Target, a bacterial addiction module toxin of the RelE/StbE family: MPWGVKLKTGAAKAINKLDKPVRDRIKTFLAQLAEQDNPRINGKALQGKLSAYWRYRVGDYRLICQIQDDELIVLVVELGHRKDVYRDKH

Starting nanobody: QVQLVETGGGLVQTGGSLRLSCKASGRTSSINTMGWFRQAPGKERDFVAKISWRSGSTTYADSVKGRFTISRDNASNMVYLLMNNLKPEDTAVYYCAAAPFSTDDDYFPVLYHYWGQGTQVTVSS

Predicted complex (target, then binder):
Amino acid sequence: MPWGVKLKTGAAKAINKLDKPVRDRIKTFLAQLAEQDNPRINGKALQGKLSAYWRYRVGDYRLICQIQDDELIVLVVELGHRKDVYRDKH
Amino acid sequence: QVQLVETGGGLVQTGGSLRLSCKASGRTSSINTMGWFRQAPGKERDFVAKISWRSGSTTYADSVKGRFTISRDNASNMVYLLMNNLKPEDTAVYYCAAAPFSTDDDYFPVLYHYWGQGTQVTVSS
Repeated sequence: MPWGVKLKTGAAKAINKLDKPVRDRIKTFLAQLAEQDNPRINGKALQGKLSAYWRYRVGDYRLICQIQDDELIVLVVELGHRKDVYRDKH
Repeated sequence: QVQLVETGGGLVQTGGSLRLSCKASGRTSSINTMGWFRQAPGKERDFVAKISWRSGSTTYADSVKGRFTISRDNASNMVYLLMNNLKPEDTAVYYCAAAPFSTDDDYFPVLYHYWGQGTQVTVSS
């Protein structure tokens, strides 16, 4: 069963505000992620208190996700430039 | 990779009804959300309705709630928009759209990856 990808409101709004070239790269990445049998292979687990969260990189941007195994959903909870996103805040 | 084709547009009097259909073909297993947008002359594309492929949950723009109903038939890869009590302000080109992901309030056209060619709906006064 393929995994679904869902964006929280904050992440969706962030994508809408991006410059088109960056937005297109992130949309392409998300479409590819939605086709993966294993969503974890191209990302990295966050450490510490956020160990349930997974991070993906697209250029200078980071996507922070909650992987919901029971529902087969990757929930994108935050998206932002690498200098604005850090581990323990989320 | 996914192709969308709308049908069912046309001319209708105020208060009338139309049903739009959208057939998806190609790599349809990648679709997570389908929806309808509309574009009136001189305006941007505005959200109308969406339906989640996985859960079947629906969301409507406030301007169409109670009048429009989105539905799906997963076996035929069809999405429908039943439009009742049509008003002149509903006049627009209606576009079917699809995305490989969903969001709680993805009213933004830029979040959709695949688009149909559009079908004209004209509501006469």

The target site spans a strand (V5, K6, L7), a helical stretch from T9 to N16, and another from R23 to E35. The nanobody meets it mainly through CDR3, with further contacts from CDR1 and CDR2. Its numbering is sequential rather than an antibody scheme. All structures and binding effects here are computed, not measured. The starting nanobody is the first lead.

## Mutant 1: F101→S

F101→S lowers predicted affinity. In the lead, this CDR3 phenylalanine rests against the target's V5, L7 and L30, and the mutant has no reliable pose. A small, polar serine probably cannot cover that hydrophobic patch.

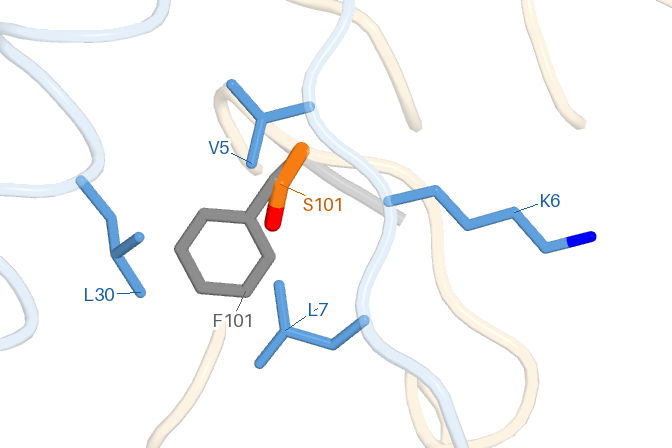
F101→S laid onto the lead's pose near target V5, K6, L7 and L30, with the old side chain gray, the new one orange and target residues blue. Dashes in these pictures mark polar contacts in a single prediction; only those that persist from model to model count as bonds in the text.

## Mutant 2: R27→E, L111→F

Versus the current lead, the mutant with R27→E and L111→F is predicted to be the weaker binder. R27 in CDR1 forms a salt bridge with target E35, and L111 in CDR3 lies against target I15. The mutant's placement is uncertain. Charge repulsion at 27 and crowding at 111 are both plausible, and this pairing cannot separate them.

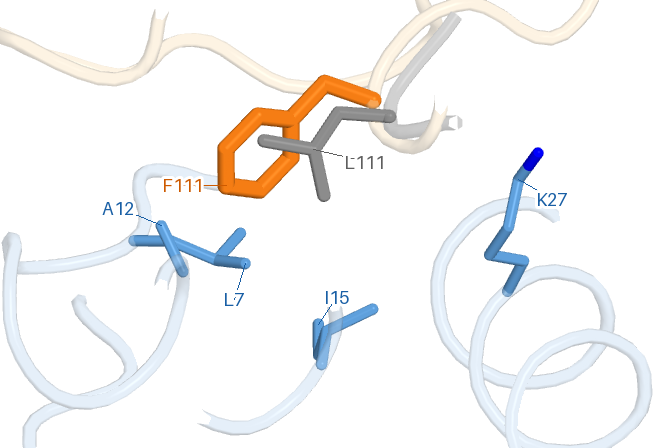
L111→F laid onto the lead's pose near target L7, A12, I15 and K27.

## Mutant 3: N32→S, F108→I, V110→E

The expected effect of N32→S, F108→I and V110→E is that binding stays about the same. CDR1 position 32 only grazes target G4 and V5 either way. In CDR3, I108 keeps target N16 but loses K13, while E110 loses N16 but keeps R23 and its backbone hydrogen bond to K27. These lost contacts may matter little, or the effects may cancel. The lead stays.

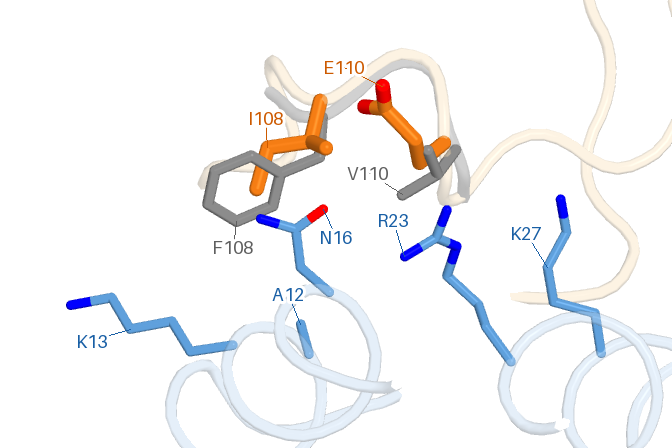
V110→E and F108→I beside target A12, K13, N16, R23 and K27.

## Mutant 4: D105→L

In this binder, D105→L reduces predicted affinity. The CDR3 aspartate sits against target T9, and with leucine the complex cannot be modelled with confidence. Losing a polar partner for the threonine may be costly in this background, though the contacts do not establish that.

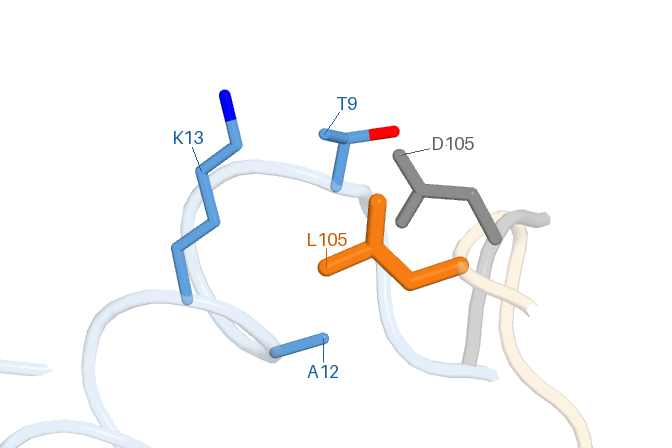
D105→L beside target T9, A12 and K13.

## Mutant 5: L111→G

Against the current lead, L111→G is expected to bind more weakly. No dependable pose emerges. Glycine removes the side chain that covers target I15 and makes the loop more flexible, and either could account for the loss.

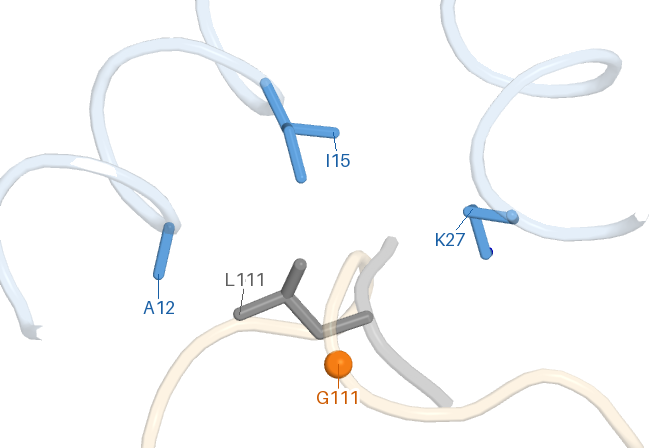
L111→G beside target A12, I15 and K27.

## Mutant 6: S102→Q, L111→V

With S102→Q and L111→V, predicted binding gets far weaker. S102 in CDR3 makes backbone-to-backbone hydrogen bonds with target V5 and L7, much as neighbouring strands do, and the mutant has no settled position. Glutamine may crowd that pairing, or the shorter valine may fall short of target I15. Neither can be blamed alone.

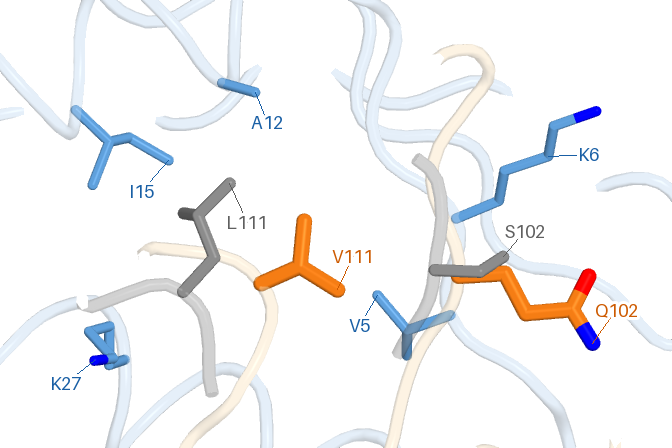
S102→Q and L111→V beside target V5, K6, A12, I15 and K27.

## Mutant 7: S29→F, V110→E

Together, S29→F and V110→E raise predicted affinity. In CDR1, a serine that only brushes target P2 becomes a ring lying against target E35. E110 again keeps target R23 and the backbone bond to K27, in a basic neighbourhood that should suit an acid, and binder L111 gains target A12.

V110→E also appears in the neutral mutant 3, which hints that F29 matters, but neither is tested alone. Both enter the new lead.

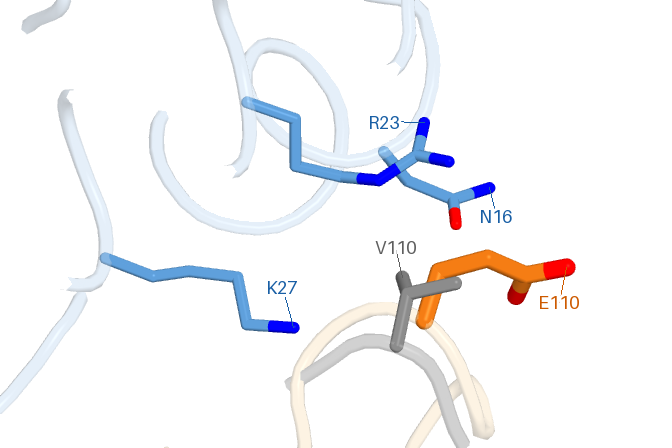
V110→E beside target N16, R23 and K27.

## Mutant 8: L111→F

Versus the current lead, L111→F is predicted to be a far weaker binder. The leucine contacts target A12 and I15, whereas the phenylalanine mutant cannot be placed reliably. Since glycine also fares badly, the spot seems to need a particular size and shape as well as hydrophobicity. This mutation might also suffice to explain mutant 2.

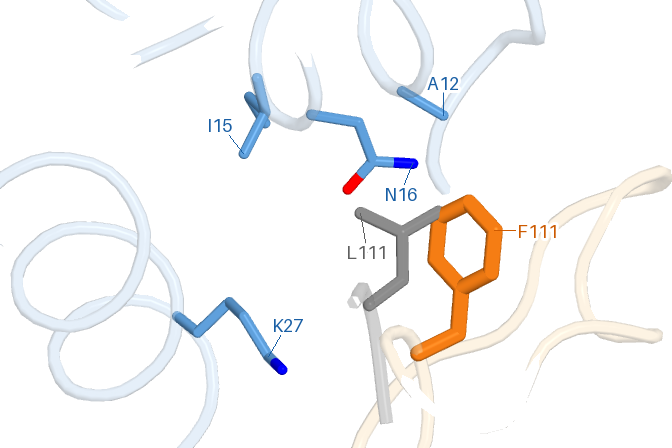
L111→F beside target A12, I15, N16 and K27.

## Mutant 9: D104→G

The expected effect of D104→G is weaker binding. This CDR3 aspartate forms a salt bridge with target K6, and the mutant's pose is uncertain. Glycine probably costs both a polar anchor and some loop rigidity.

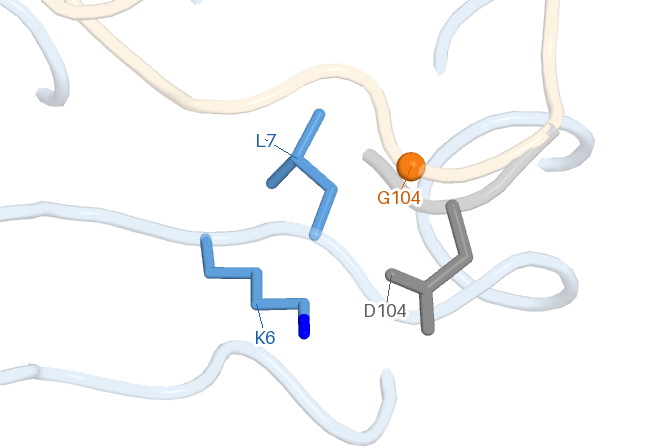
D104→G beside target K6 and L7.

## Mutant 10: D105→L

On the current lead, D105→L raises predicted affinity. The aspartate touches and hydrogen-bonds to target T9, while leucine instead lies against target A12 and K13, where a methyl group and lysine's hydrocarbon stem offer nonpolar surface. Binder S30 gains target A34, and binder L111 loses A12.

The same mutation is unfavorable in mutant 4, before F29 and E110 are present. Its value apparently depends on the background, for reasons the contacts leave open. L105 is carried forward.

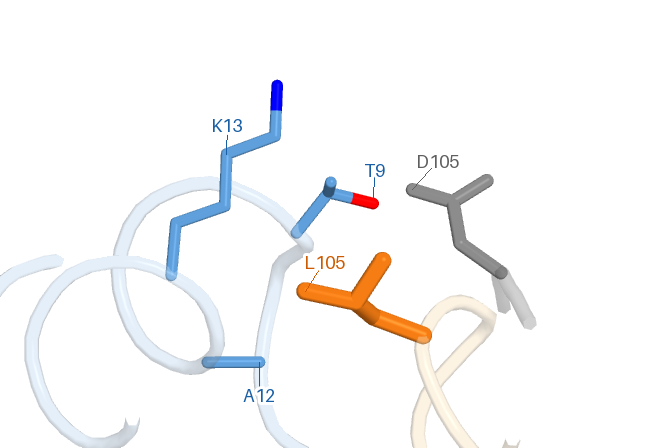
D105→L beside target T9, A12 and K13.

## Mutant 11: R54→F, L105→F, L111→R

Compared with the current lead, the mutant with R54→F, L105→F and L111→R is predicted to bind far more weakly. It has no convincing pose. Phenylalanine cannot replace the hydrogen bonds from CDR2's R54 to the target backbone at P2 and E71, a ring at 105 adds bulk, and R111 brings charge to hydrophobic target I15. The last fits the earlier sensitivity of 111, but any could contribute.

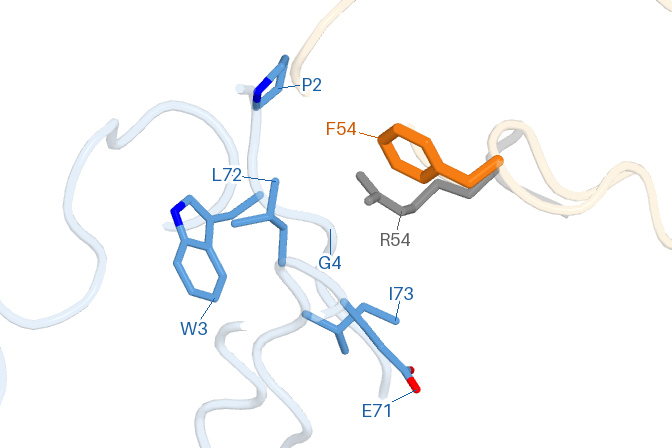
R54→F laid onto the lead's pose near target P2, W3, G4, E71, L72 and I73.

## Mutant 12: A99→L

With A99→L, predicted binding gets far stronger. Neither side chain at this CDR3 position makes steady contact with the target. Elsewhere, binder D104 gains packing and a hydrogen bond with target T9, and binder H113 reaches target A31. Binder N32 loses its bond to the target's V5 backbone, and binder R54 loses target G4 and E71.

The effect is presumably indirect, with leucine perhaps bracing CDR3 in a better-fitting shape. This mutant becomes the lead.

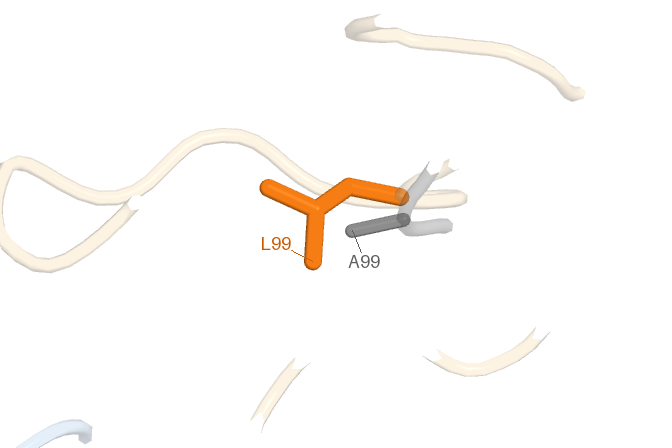
A99→L, with no target residue close enough to be drawn.

## Mutant 13: Y112→L

Y112→L sharply lowers predicted affinity. This CDR3 tyrosine bonds to target K27 through its backbone, which leucine could also do, yet the mutant yields no trustworthy pose. The contact alone does not explain this. The ring may help hold the loop in shape.

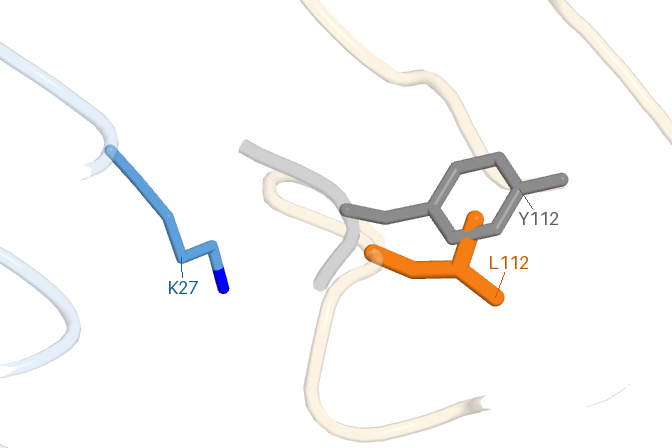
Y112→L beside target K27.

## Mutant 14: Y114→K

Versus the current lead, Y114→K is expected to be the weaker binder. The tyrosine, at the end of CDR3, only skims target A31 and E35. Lysine makes no lasting contact, despite the nearby acid. So little contact is lost that a change in loop support may be the cause.

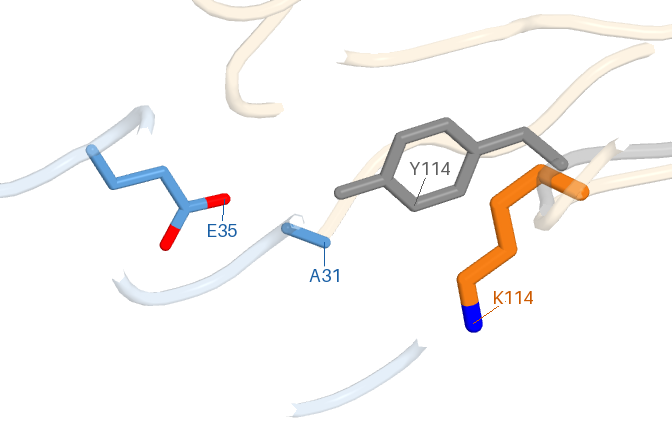
Y114→K beside target A31 and E35.

## Mutant 15: S52→K, F108→L, Y112→W

The predicted effect of S52→K, F108→L and Y112→W is stronger binding. The contacts hardly change: CDR2 position 52 has no steady target partner, 108 still grazes target N16, and 112 keeps its backbone bond to target K27. They therefore do not explain the gain. Tryptophan fits the idea that 112 needs a ring, but the credit cannot be divided. All three mutations are kept.

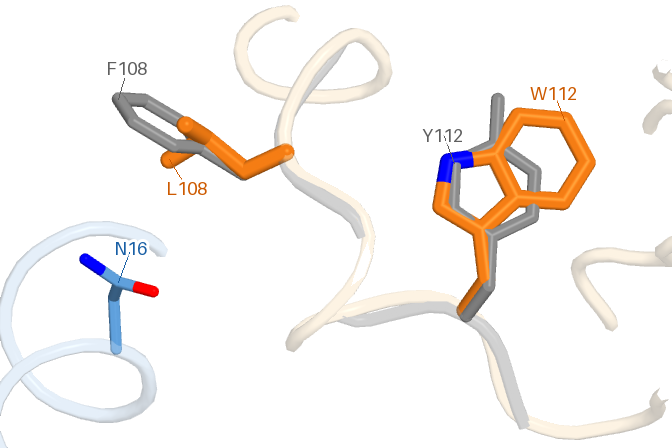
Y112→W and F108→L, with target N16.

## Mutant 16: F101→Y

F101→Y leaves predicted affinity about unchanged. Tyrosine covers the same target residues, V5, L7 and L30. Taken with the serine result, this suggests that the ring does the work and an added hydroxyl is tolerated. The lead keeps F101.

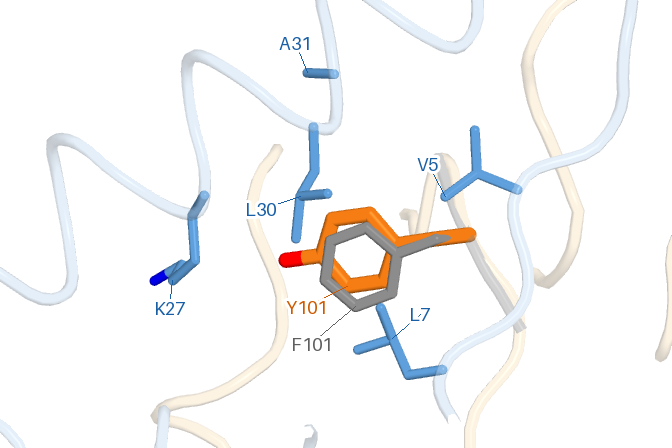
F101→Y beside target V5, L7, K27, L30 and A31.

## Mutant 17: R27→T

Against the current lead, R27→T is modelled as a roughly equal binder. Threonine still touches target E35 and replaces the salt bridge with a hydrogen bond. A neutral hydrogen-bond donor thus seems sufficient here. The lead retains R27.

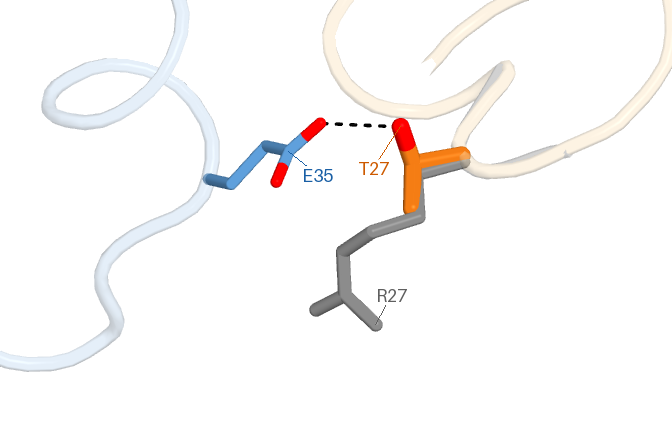
R27→T beside target E35.

## Mutant 18: P100→L, F101→Q, S102→P

With P100→L, F101→Q and S102→P, binding is expected to get far weaker. The mutant cannot be positioned with any certainty. It replaces the proline resting on target A31, puts a polar group on the target's V5/L7/L30 patch, and removes the backbone NH at 102, where the loop pairs with the target strand. Each is a plausible cause, and none is isolated.

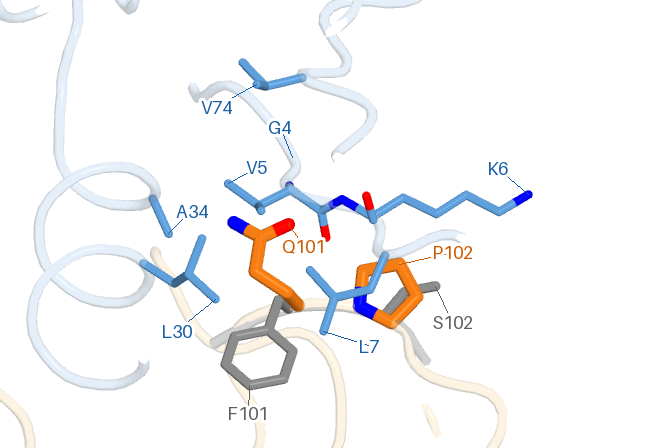
F101→Q and S102→P laid onto the lead's pose near target V5, K6, L7, L30 and A34.

## Mutant 19: S30→E

S30→E lowers predicted affinity. The CDR1 serine sits against target A34, whereas glutamate lies close to the like-charged target E35. Binder F29 also loses E35, and binder H113 loses target A31. Repulsion probably disturbs this edge of the interface, and the lead keeps S30.

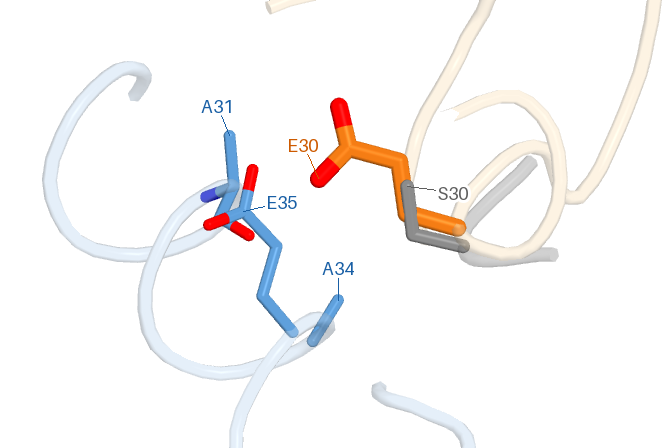
S30→E beside target A31, A34 and E35.

## The resulting design

The best design overall is mutant 15: QVQLVETGGGLVQTGGSLRLSCKASGRTFSINTMGWFRQAPGKERDFVAKIKWRSGSTTYADSVKGRFTISRDNASNMVYLLMNNLKPEDTAVYYCAALPFSTDLDYLPELWHYWGQGTQVTVSS

It carries S29→F, S52→K, A99→L, D105→L, F108→L, V110→E and Y112→W. Its modelled interface is confident, and its predicted binding is far stronger than that of the starting nanobody.

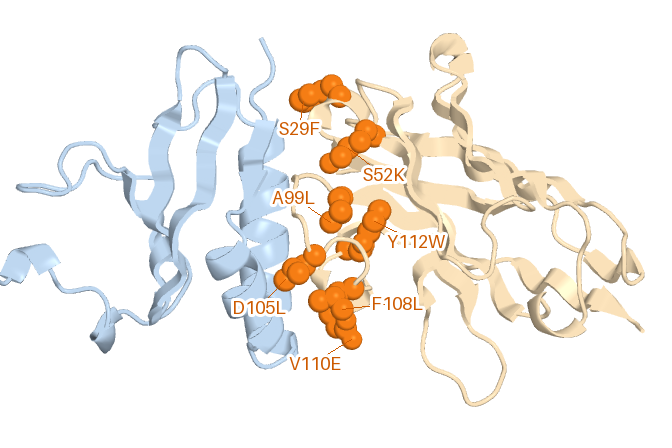
The whole final complex, with the target pale blue, the binder pale orange and side chains that differ from the start as orange spheres.

## What this target wants

The predictions favor an interface carried by CDR3. They call for an aromatic ring at binder position 101 over target V5, L7 and L30, and leucine at 111 against target I15. They favor keeping S102, whose backbone pairs with the target strand, and D104, which meets target K6 at the start and T9 in the final model. Leucine at 105 suits target A12 and K13, though only in the later background tested. Glutamate at 110 is accommodated beside target R23.

Residues with little or no side-chain contact also count. The predictions favor leucine at binder position 99, an aromatic at 112 and tyrosine over lysine at 114, possibly because they shape the loop. Around target E35, they accept arginine or threonine at binder position 27, phenylalanine at 29 and serine at 30.

They disfavor an acid at binder position 30, a small polar residue at 101, glycine at 104 and leucine at 112. Every mutant that replaces S102 or L111 is predicted to bind more weakly, although the effect is isolated only for glycine and phenylalanine at 111.